Researcher: Which surface of Pasteurellaceae heat shock protein 15 does this antibody Fv cover?

Target: MAEKEVRLDKWLWAARFYKTRSIAKAMIESGKVHYNNQRAKVSKIVEVGAMLKLRQGNEEKEIKIIALSDQRRGAPEAQLLYQETESSVKKREEIAWARKIIPFQCPILIVAQTKKSGEIY

Starting design: VH: EVQLVESGGGVVQPGGSLRLSCAASGFILSDDALHWVRQAPGKGLEWVSVILELLDTIYYADSVKGRFSISRDDSKNSLYLQMNSLRTEDTALYYCAKEGYDYSGGGTRYIHIMDVWGQGTTVTVSS VL: QSVLTQPPSASGTPGQRVTISCSGSSSDDGTNYVNWYQQLPGTAPKLLIYSNSRRPSGVPDRFSGSKSGTSASLAISGLQSEDEADYYCAARDVGYKEVFGGGTKLTVL

Structure prediction before any mutation:
């Protein structure tokens, strides 16, 4: 028996990284999603243990697929589907701290920061 | 204030059955992932089983798979371990433990942080 | 399948710094977080360090953890007689399974 397969766009939607499958598909097509360090294809069938690097709003996340799902449930259920890397969490926390400091000092820089990636502001 | 209390241990013959209980107080048991961990006399910790708080996802150590069954009863705020086909190597002190959550990572779930443990209940399997 | 290897014993004198290693066999993709538990004689295990290096409330700051690649380390500075205990590392195995290291018996001389 072949196992049930889940496409990358559906899995990303189920895991609540993107609000709709159409948004997930667009992010994959525009090169904002990497699967095992390669630019992902919309047709990719996800595998447990694969590494994803993706953009979600102004944040970049690196996660490991822990479980498969083709159903979008609440945020607590979605968080069971993956495990974020330590470096990804620390980088996001560092960026969030920098944005807190910069909004208190210069509102114009908040707009410029949303156009840059990977920089501490 | 958050507590776990195990019970139901005892002495059984090989091939017998026992049901362990873990009563929770100070939290709603169904909100957290729950584990059974055992420790044979003079030995280290051995993970036995987990039941996740959502999706009813359950995992077992290979050494107990097919013989043990983890479950919970939300109305009694209790976790259970049904142990069948017991063997002498199942002799151990059995702990229940709950996962804690660290929210500092901006919504990521850190898995298997067992922050509250019970005192354990002793199971002896001998002929 | 995963194995976490710890030295079976460690020792030090009061005031010294002691480290306890925990080595895994799998390649590190950054998601194999290590937790540490202290088990004092005759008691249940107690969470000591979580998520590689984070310290829960109530654990003294002389306890610290780190992880580099597949190797994690627990450090205890300013060793005290009450630190005499068994120390276990733990990490996720395949799926949501868990594995404990074999444990390290720390003796305070």
């Amino acid at each position: 028996m072949a196992e049930k397969e889940v496409r990358l766009d559906k899995w990303l939607w189920a895991a609540r990284f993107y609000k709709t499958r159409s948004i997930a598909k667009a992010m994959i097509e525009s090169g904002k999603v990497h699967y095992n360090n390669q630019r992902a294809k919309v047709s990719k069938i996800v595998e447990v243990g694969a590494m994803l690097k993706l953009r979600q709003g102004n944040e970049e996340k690196e996660i490991k697929i822990i479980a498969l799902s083709d159903q979008r449930r609440g945020a607590p259920e979605a968080q069971l589907l993956y495990q974020e890397t330590e470096s990804s969490v620390k980088k996001r926390e560092e960026i969030a701290w920098a944005r807190k400091i910069i909004p208190f000092q210069c509102p114009i820089l908040i707009v410029a920061q949303t156009k840059k990636s990977g920089e501490i502001y | 204030e958050v507590q776990l209390v195990e019970s139901g241990g005892g002495v059984v013959q090989p091939g017998g059955s026992l049901r362990l209980s873990c009563a929770a107080s100070g939290f709603i048991l169904s909100d957290d992932a729950l584990h059974w961990v055992r420790q044979a006399p003079g030995k280290g910790l051995e993970w036995v089983s987990v039941i996740l708080e959502l999706l009813d996802t359950i995992y077992y150590a290979d050494s107990v798979k097919g013989r043990f069954s983890i479950s919970r009863d939300d109305s009694k705020n209790s976790l259970y371990l049904q142990m069948n086909s017991l063997r002498t190597e199942d002799t151990a002190l059995y702990y229940c433990a709950k996962e804690g959550y660290d929210y500092s990572g901006g919504g990521t779930r850190y898995i298997h942080i067992m922050d509250v443990w019970g005192q354990g209940t002793t199971v002896t399997v001998s002929s | 399948q995963s194995v976490l290897t710890q030295p079976p014993s460690a020792s030090g004198t009061p005031g010294q710094r002691v480290t306890i290693s925990c080595s895994g066999s799998s390649s590190d993709d950054g998601t194999n977080y290590v937790n540490w538990y202290q088990q004092l004689p005759g008691t249940a295990p107690k969470l000591l360090i979580y998520s590689n290096s984070r310290r829960p409330s109530g654990v003294p700051d002389r306890f610290s953890g780190s992880k580099s690649g597949t190797s994690a380390s627990l450090a205890i500075s300013g060793l005290q007689s009450e630190d005499e205990a068994d120390y276990y590392c733990a990490a996720r195995d395949v799926g949501y399974k868990e594995v404990f290291g074999g444990g390290t018996k720390l003796t305070v001389l």

Modeller: It covers a patch of helices, strands and loops, from Met51 and Lys64 across Leu80 to the stretch from Gln83 to Glu93. Target residues carry no prefix, while H: and L: mark the binder's heavy and light chains, each numbered sequentially. All structures and outcomes here are computed predictions, not measurements. Each step is compared with the working design, the best so far.

Researcher: What does L:N32H do in CDR-L1?

Modeller: It is predicted to be very harmful. L:Asn32 only grazes Lys64, yet with histidine the binder has no reliable placement. So light a contact does not explain so large an effect. Asparagine stays.

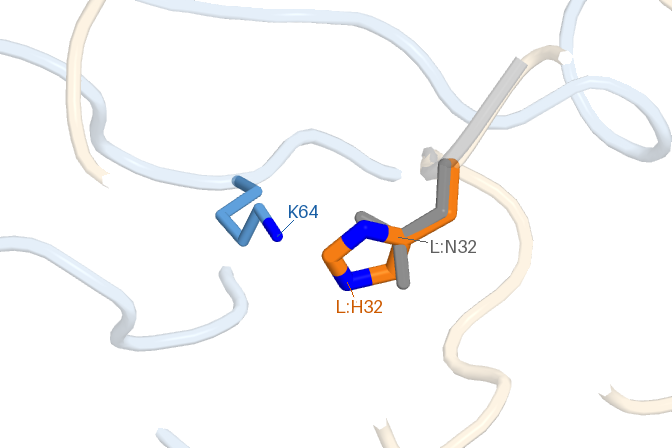
L:N32H beside target Lys64, with the old side chain in gray, the new one in orange and the target residue in blue. Throughout, dashed lines are the polar contacts of just the one model drawn; the description keeps to bonds found in a majority of the models.

Researcher: And its neighbour, L:Y33W?

Modeller: That is predicted to be harmful, so tyrosine remains. L:Tyr33 lies against Gln83 and Glu86 and hydrogen-bonds to the backbone of Glu84, Thr85 and Glu86. Tryptophan keeps the packing but bonds only to Glu84. The binder shifts, and H:Arg109 loses its backbone bond to Gln83. The tyrosine hydroxyl probably suits this exposed backbone better than a bulkier indole does.

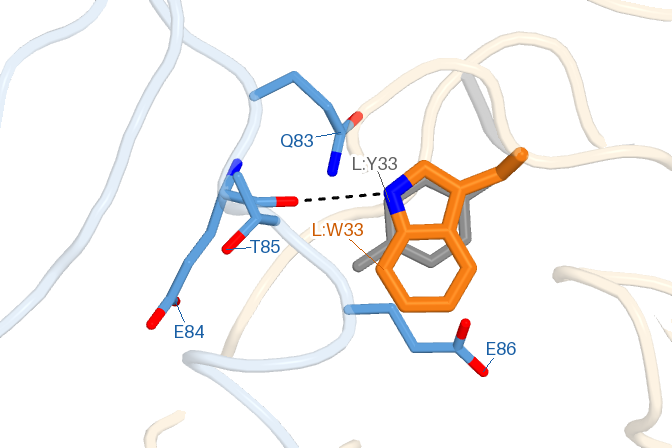
L:Y33W with target Gln83 to Glu86, the old binder laid onto the new pose.

Researcher: What about L:G30S, in the same loop?

Modeller: It is predicted to be strongly harmful and is dropped. L:Gly30 bonds backbone to backbone with Glu86, whereas the serine variant cannot be docked with confidence. Such a close approach may leave no room for a side chain, or may need a turn that glycine adopts most easily.

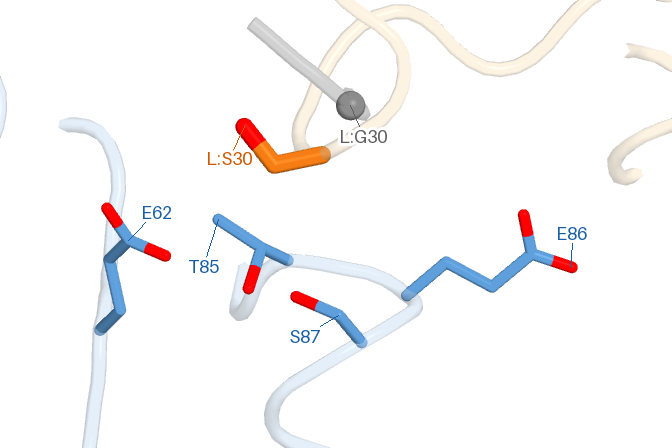
L:G30S with target Glu62, Thr85, Glu86 and Ser87.

Researcher: Suppose H:L34M in CDR-H1 is paired with L:N32H.

Modeller: The pair is predicted to be very harmful, and neither is kept. H:Leu34 has no consistent target contact, L:Asn32 brushes Lys64, and the variant finds no dependable pose. This resembles the result for histidine alone, so it says little about methionine.

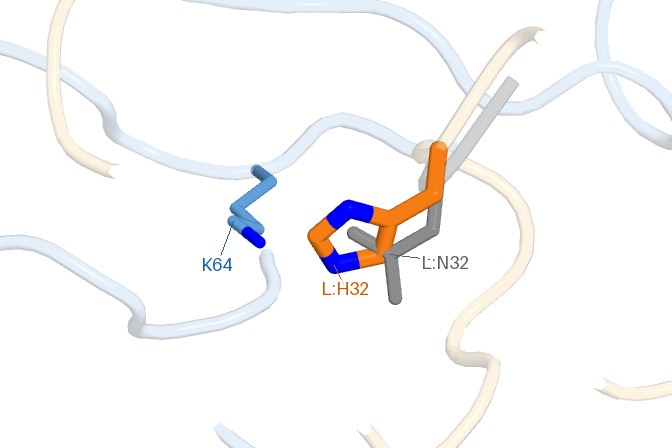
The L:N32H replacement of this pair, near target Lys64.

Researcher: How does H:G105D fare in CDR-H3?

Modeller: This replacement is predicted to be severely harmful, so glycine stays. The backbone of H:Gly105 hydrogen-bonds to Arg92, but with aspartate no convincing complex emerges. Although an acid might seem suited to an arginine, it could restrict the loop or be repelled by nearby Glu93.

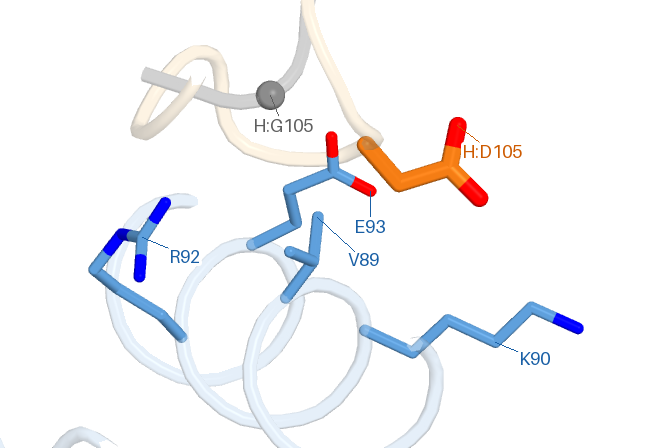
H:G105D with target Val89, Lys90, Arg92 and Glu93, the variant laid onto the earlier design's pose.

Researcher: And H:L54I in CDR-H2 together with L:Y33R?

Modeller: Together they are predicted to be very harmful, and both are discarded. H:Leu54 rests on Pro76 and Glu77, and L:Tyr33 holds the backbone around Thr85. The variant's placement is too uncertain to give new contacts. Isoleucine branches closer to the backbone, and arginine trades a flat ring for a flexible, charged chain. Either could be responsible.

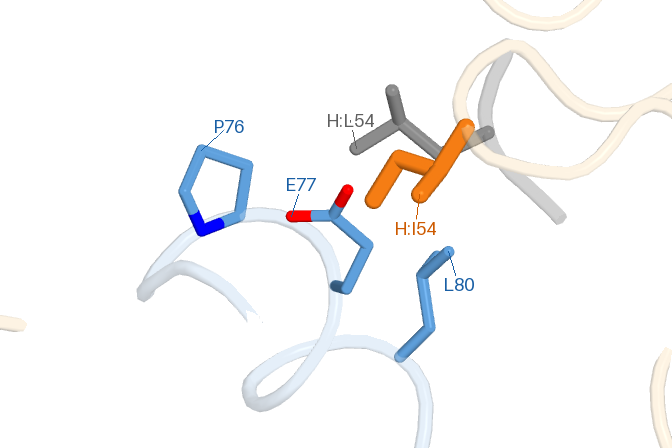
H:L54I with target Pro76, Glu77 and Leu80, the variant laid onto the earlier design's pose.

Researcher: What happens with H:Y110L in CDR-H3 plus L:Y33L?

Modeller: This step is predicted to be highly harmful, leaving the starting design in place. H:Tyr110 only skims Gln83 and Val89, while L:Tyr33 both packs and hydrogen-bonds. With the leucines, no trustworthy pose appears. Losing the ring and hydroxyl of L:Tyr33 is a plausible cause, but the pair does not isolate it.

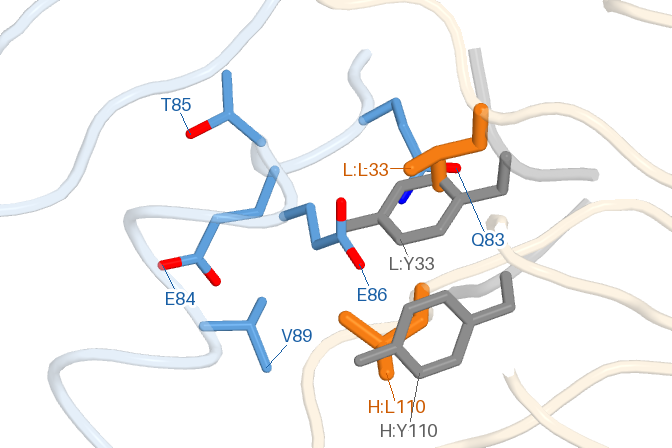
L:Y33L and H:Y110L with target Gln83 to Glu86 and Val89.

Researcher: What does H:T57V do in CDR-H2?

Modeller: It is predicted to be helpful and joins the working design. H:Thr57 has no persistent contact, whereas valine just reaches Ala67. Swapping a hydroxyl for a methyl keeps the shape and may suit that small nonpolar neighbour, though so faint a contact hardly explains the whole gain.

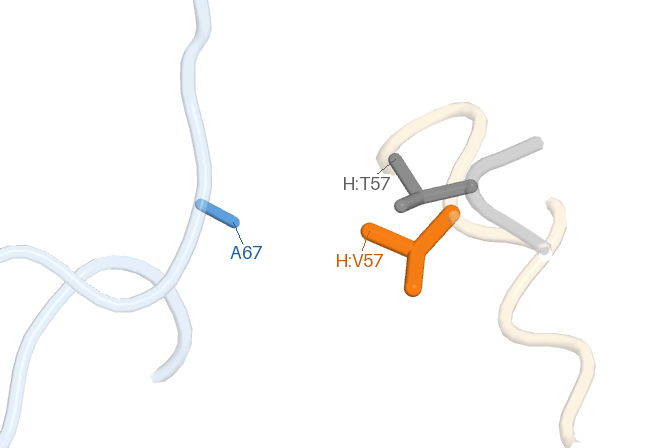
H:T57V with target Ala67, the old binder laid onto the new pose.

Researcher: On that background, what about L:S57A in CDR-L2?

Modeller: It is predicted to be harmful, so serine is retained. L:Ser57 lightly touches Tyr121, and alanine makes no lasting contact. Elsewhere H:Leu54 gains packing against Leu80. These small changes give no clear reason for the decline.

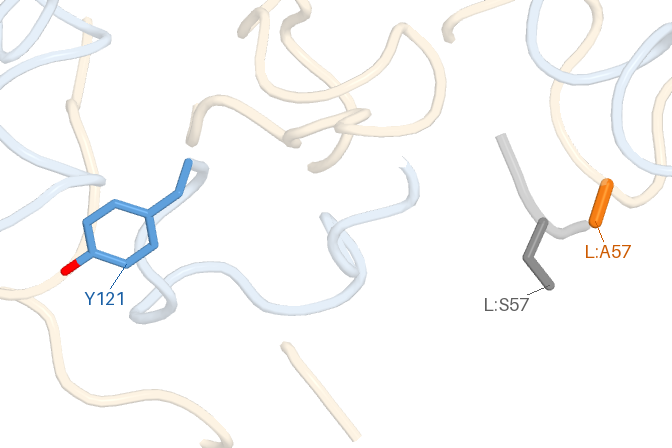
L:S57A with target Tyr121.

Researcher: And H:L55W, back in CDR-H2?

Modeller: Tryptophan there is predicted to be very harmful and is rejected. H:Leu55, which lies against Arg73 and Glu77 in the starting design, sits on Leu80 and Leu81 in the working design. Tryptophan holds no stable contact, and the binder moves. L:Thr31 gains a hydrogen bond to Lys64 and L:Tyr96 gains packing on Leu80, but H:Gly105 loses its bond to Arg92 and H:Arg109 comes off Leu80. The indole is probably too large for a spot that leucine fits.

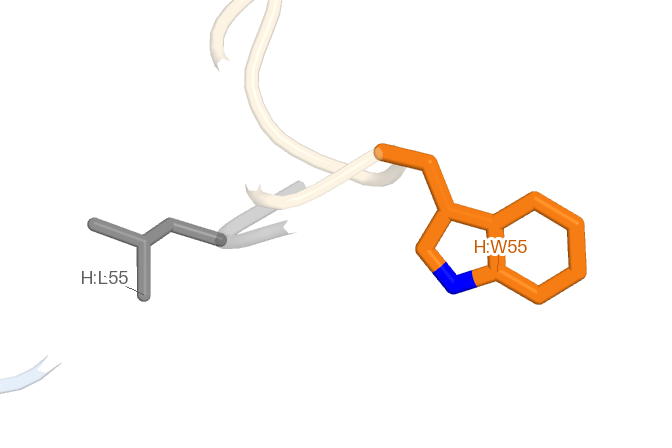
H:L55W, the old binder laid onto the new pose, with no target residue close enough to draw.

Researcher: How about H:R109Y in CDR-H3?

Modeller: That is predicted to be harmful, and arginine stays. H:Arg109 hydrogen-bonds to the Pro76 backbone, lies along Gln79 and Leu80, and bonds to Gln83 through its own backbone. Tyrosine keeps only the Gln79 packing, in a shifted pose. A rigid ring seems unable to match arginine's combination of a flexible stem and a hydrogen-donating tip.

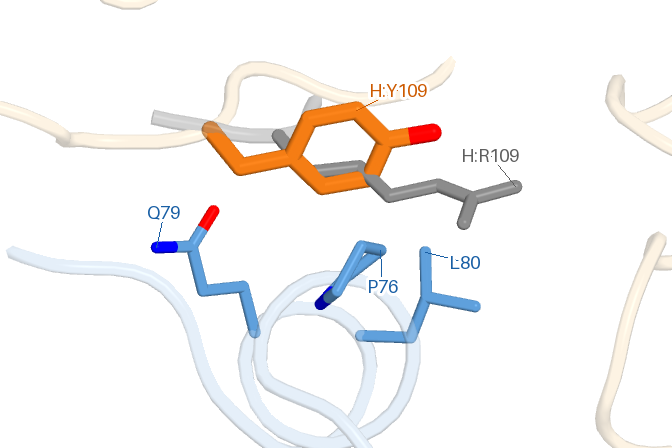
H:R109Y with target Pro76, Gln79 and Leu80.

Researcher: What comes of H:D31K in CDR-H1 combined with L:N32H?

Modeller: The combination is predicted to be helpful, and both enter the working design. H:Asp31 has no regular partner, whereas lysine forms a salt bridge with Glu77. L:His32 hydrogen-bonds to Lys64, which asparagine only grazes. L:Thr31 also gains a bond to Lys64, while H:Gly105 loses its bond to Arg92.

A positive charge facing Glu77 makes chemical sense, but neither replacement can take the credit alone. Histidine's effect apparently depends on context, since the earlier variants carrying it lack both H:Lys31 and H:Val57.

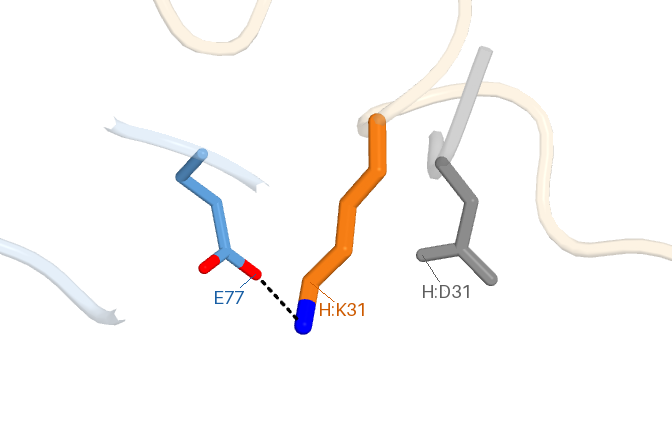
H:D31K with target Glu77.

Researcher: What about H:Y101W with H:G107T, both in CDR-H3?

Modeller: They are predicted to be harmless but bring no gain, so neither is adopted. H:Tyr101 has no firm contact, while tryptophan settles against Pro76 and Leu80. H:Gly107 bonds to Gln79 in the starting design, but here neither it nor threonine engages the target consistently.

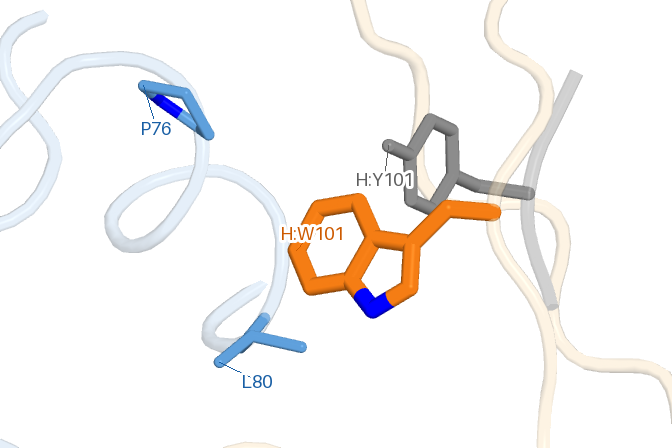
The H:Y101W replacement of this pair, with target Pro76 and Leu80.

Researcher: And H:Y101W by itself?

Modeller: Alone it is predicted to be neutral, and the working design is unchanged. Tryptophan again reaches Pro76 and Leu80 where tyrosine does not, but L:Tyr33 loses its bond to the Thr85 backbone. That loss might offset the packing here, though the preceding pair suggests the extra packing simply adds little.

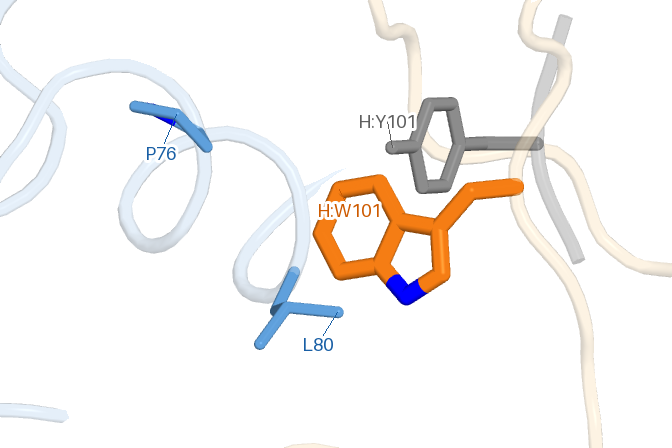
H:Y101W alone, with target Pro76 and Leu80.

Researcher: Which design comes out best overall?

Modeller: The one carrying H:T57V, H:D31K and L:N32H. It is predicted to be far better than the start, with moderate confidence in its modelled interface.

Final design: VH: EVQLVESGGGVVQPGGSLRLSCAASGFILSKDALHWVRQAPGKGLEWVSVILELLDVIYYADSVKGRFSISRDDSKNSLYLQMNSLRTEDTALYYCAKEGYDYSGGGTRYIHIMDVWGQGTTVTVSS VL: QSVLTQPPSASGTPGQRVTISCSGSSSDDGTHYVNWYQQLPGTAPKLLIYSNSRRPSGVPDRFSGSKSGTSASLAISGLQSEDEADYYCAARDVGYKEVFGGGTKLTVL

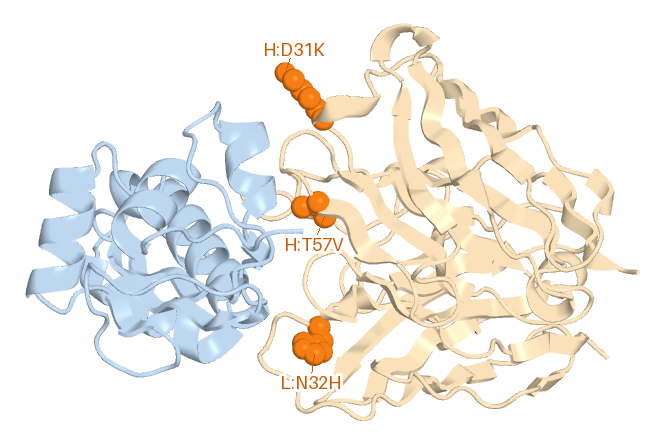
The whole final complex, with the target in pale blue, the binder in pale orange and the side chains that differ from the start as orange spheres.

Researcher: So what does this target want from a binder?

Modeller: The predictions favor a light chain fitted closely to the backbone from Glu84 to Glu86, with no side chain at L:Gly30 and a hydroxyl-bearing ring at L:Tyr33. Lys64 takes an acid at L:Asp29 and hydrogen-bonding partners at L:Thr31 and L:His32, although that histidine is favored only alongside H:Lys31 and H:Val57. L:Asn52 bonds to Glu86, L:Arg54 pairs with Glu93, and L:Tyr96 meets Ile66 and the Leu80 backbone, but no step varies these three.

On the heavy chain, they favor medium-sized aliphatic side chains, with H:Leu52 on Leu80, H:Leu55 on Leu80 and Leu81, and H:Leu54 against Arg73 and Glu77, plus the small nonpolar H:Val57 nearby. Complementary charges surround these, H:Lys31 facing Glu77 and H:Asp56 facing Lys4. In CDR-H3, they prefer the flexibility of H:Gly105 and the long, basic H:Arg109.

They argue against tryptophan in place of H:Leu55 or L:Tyr33, tyrosine in place of H:Arg109, serine at L:Gly30 and aspartate at H:Gly105. A larger ring brings no predicted gain even where it adds contact, as it does in place of H:Tyr101.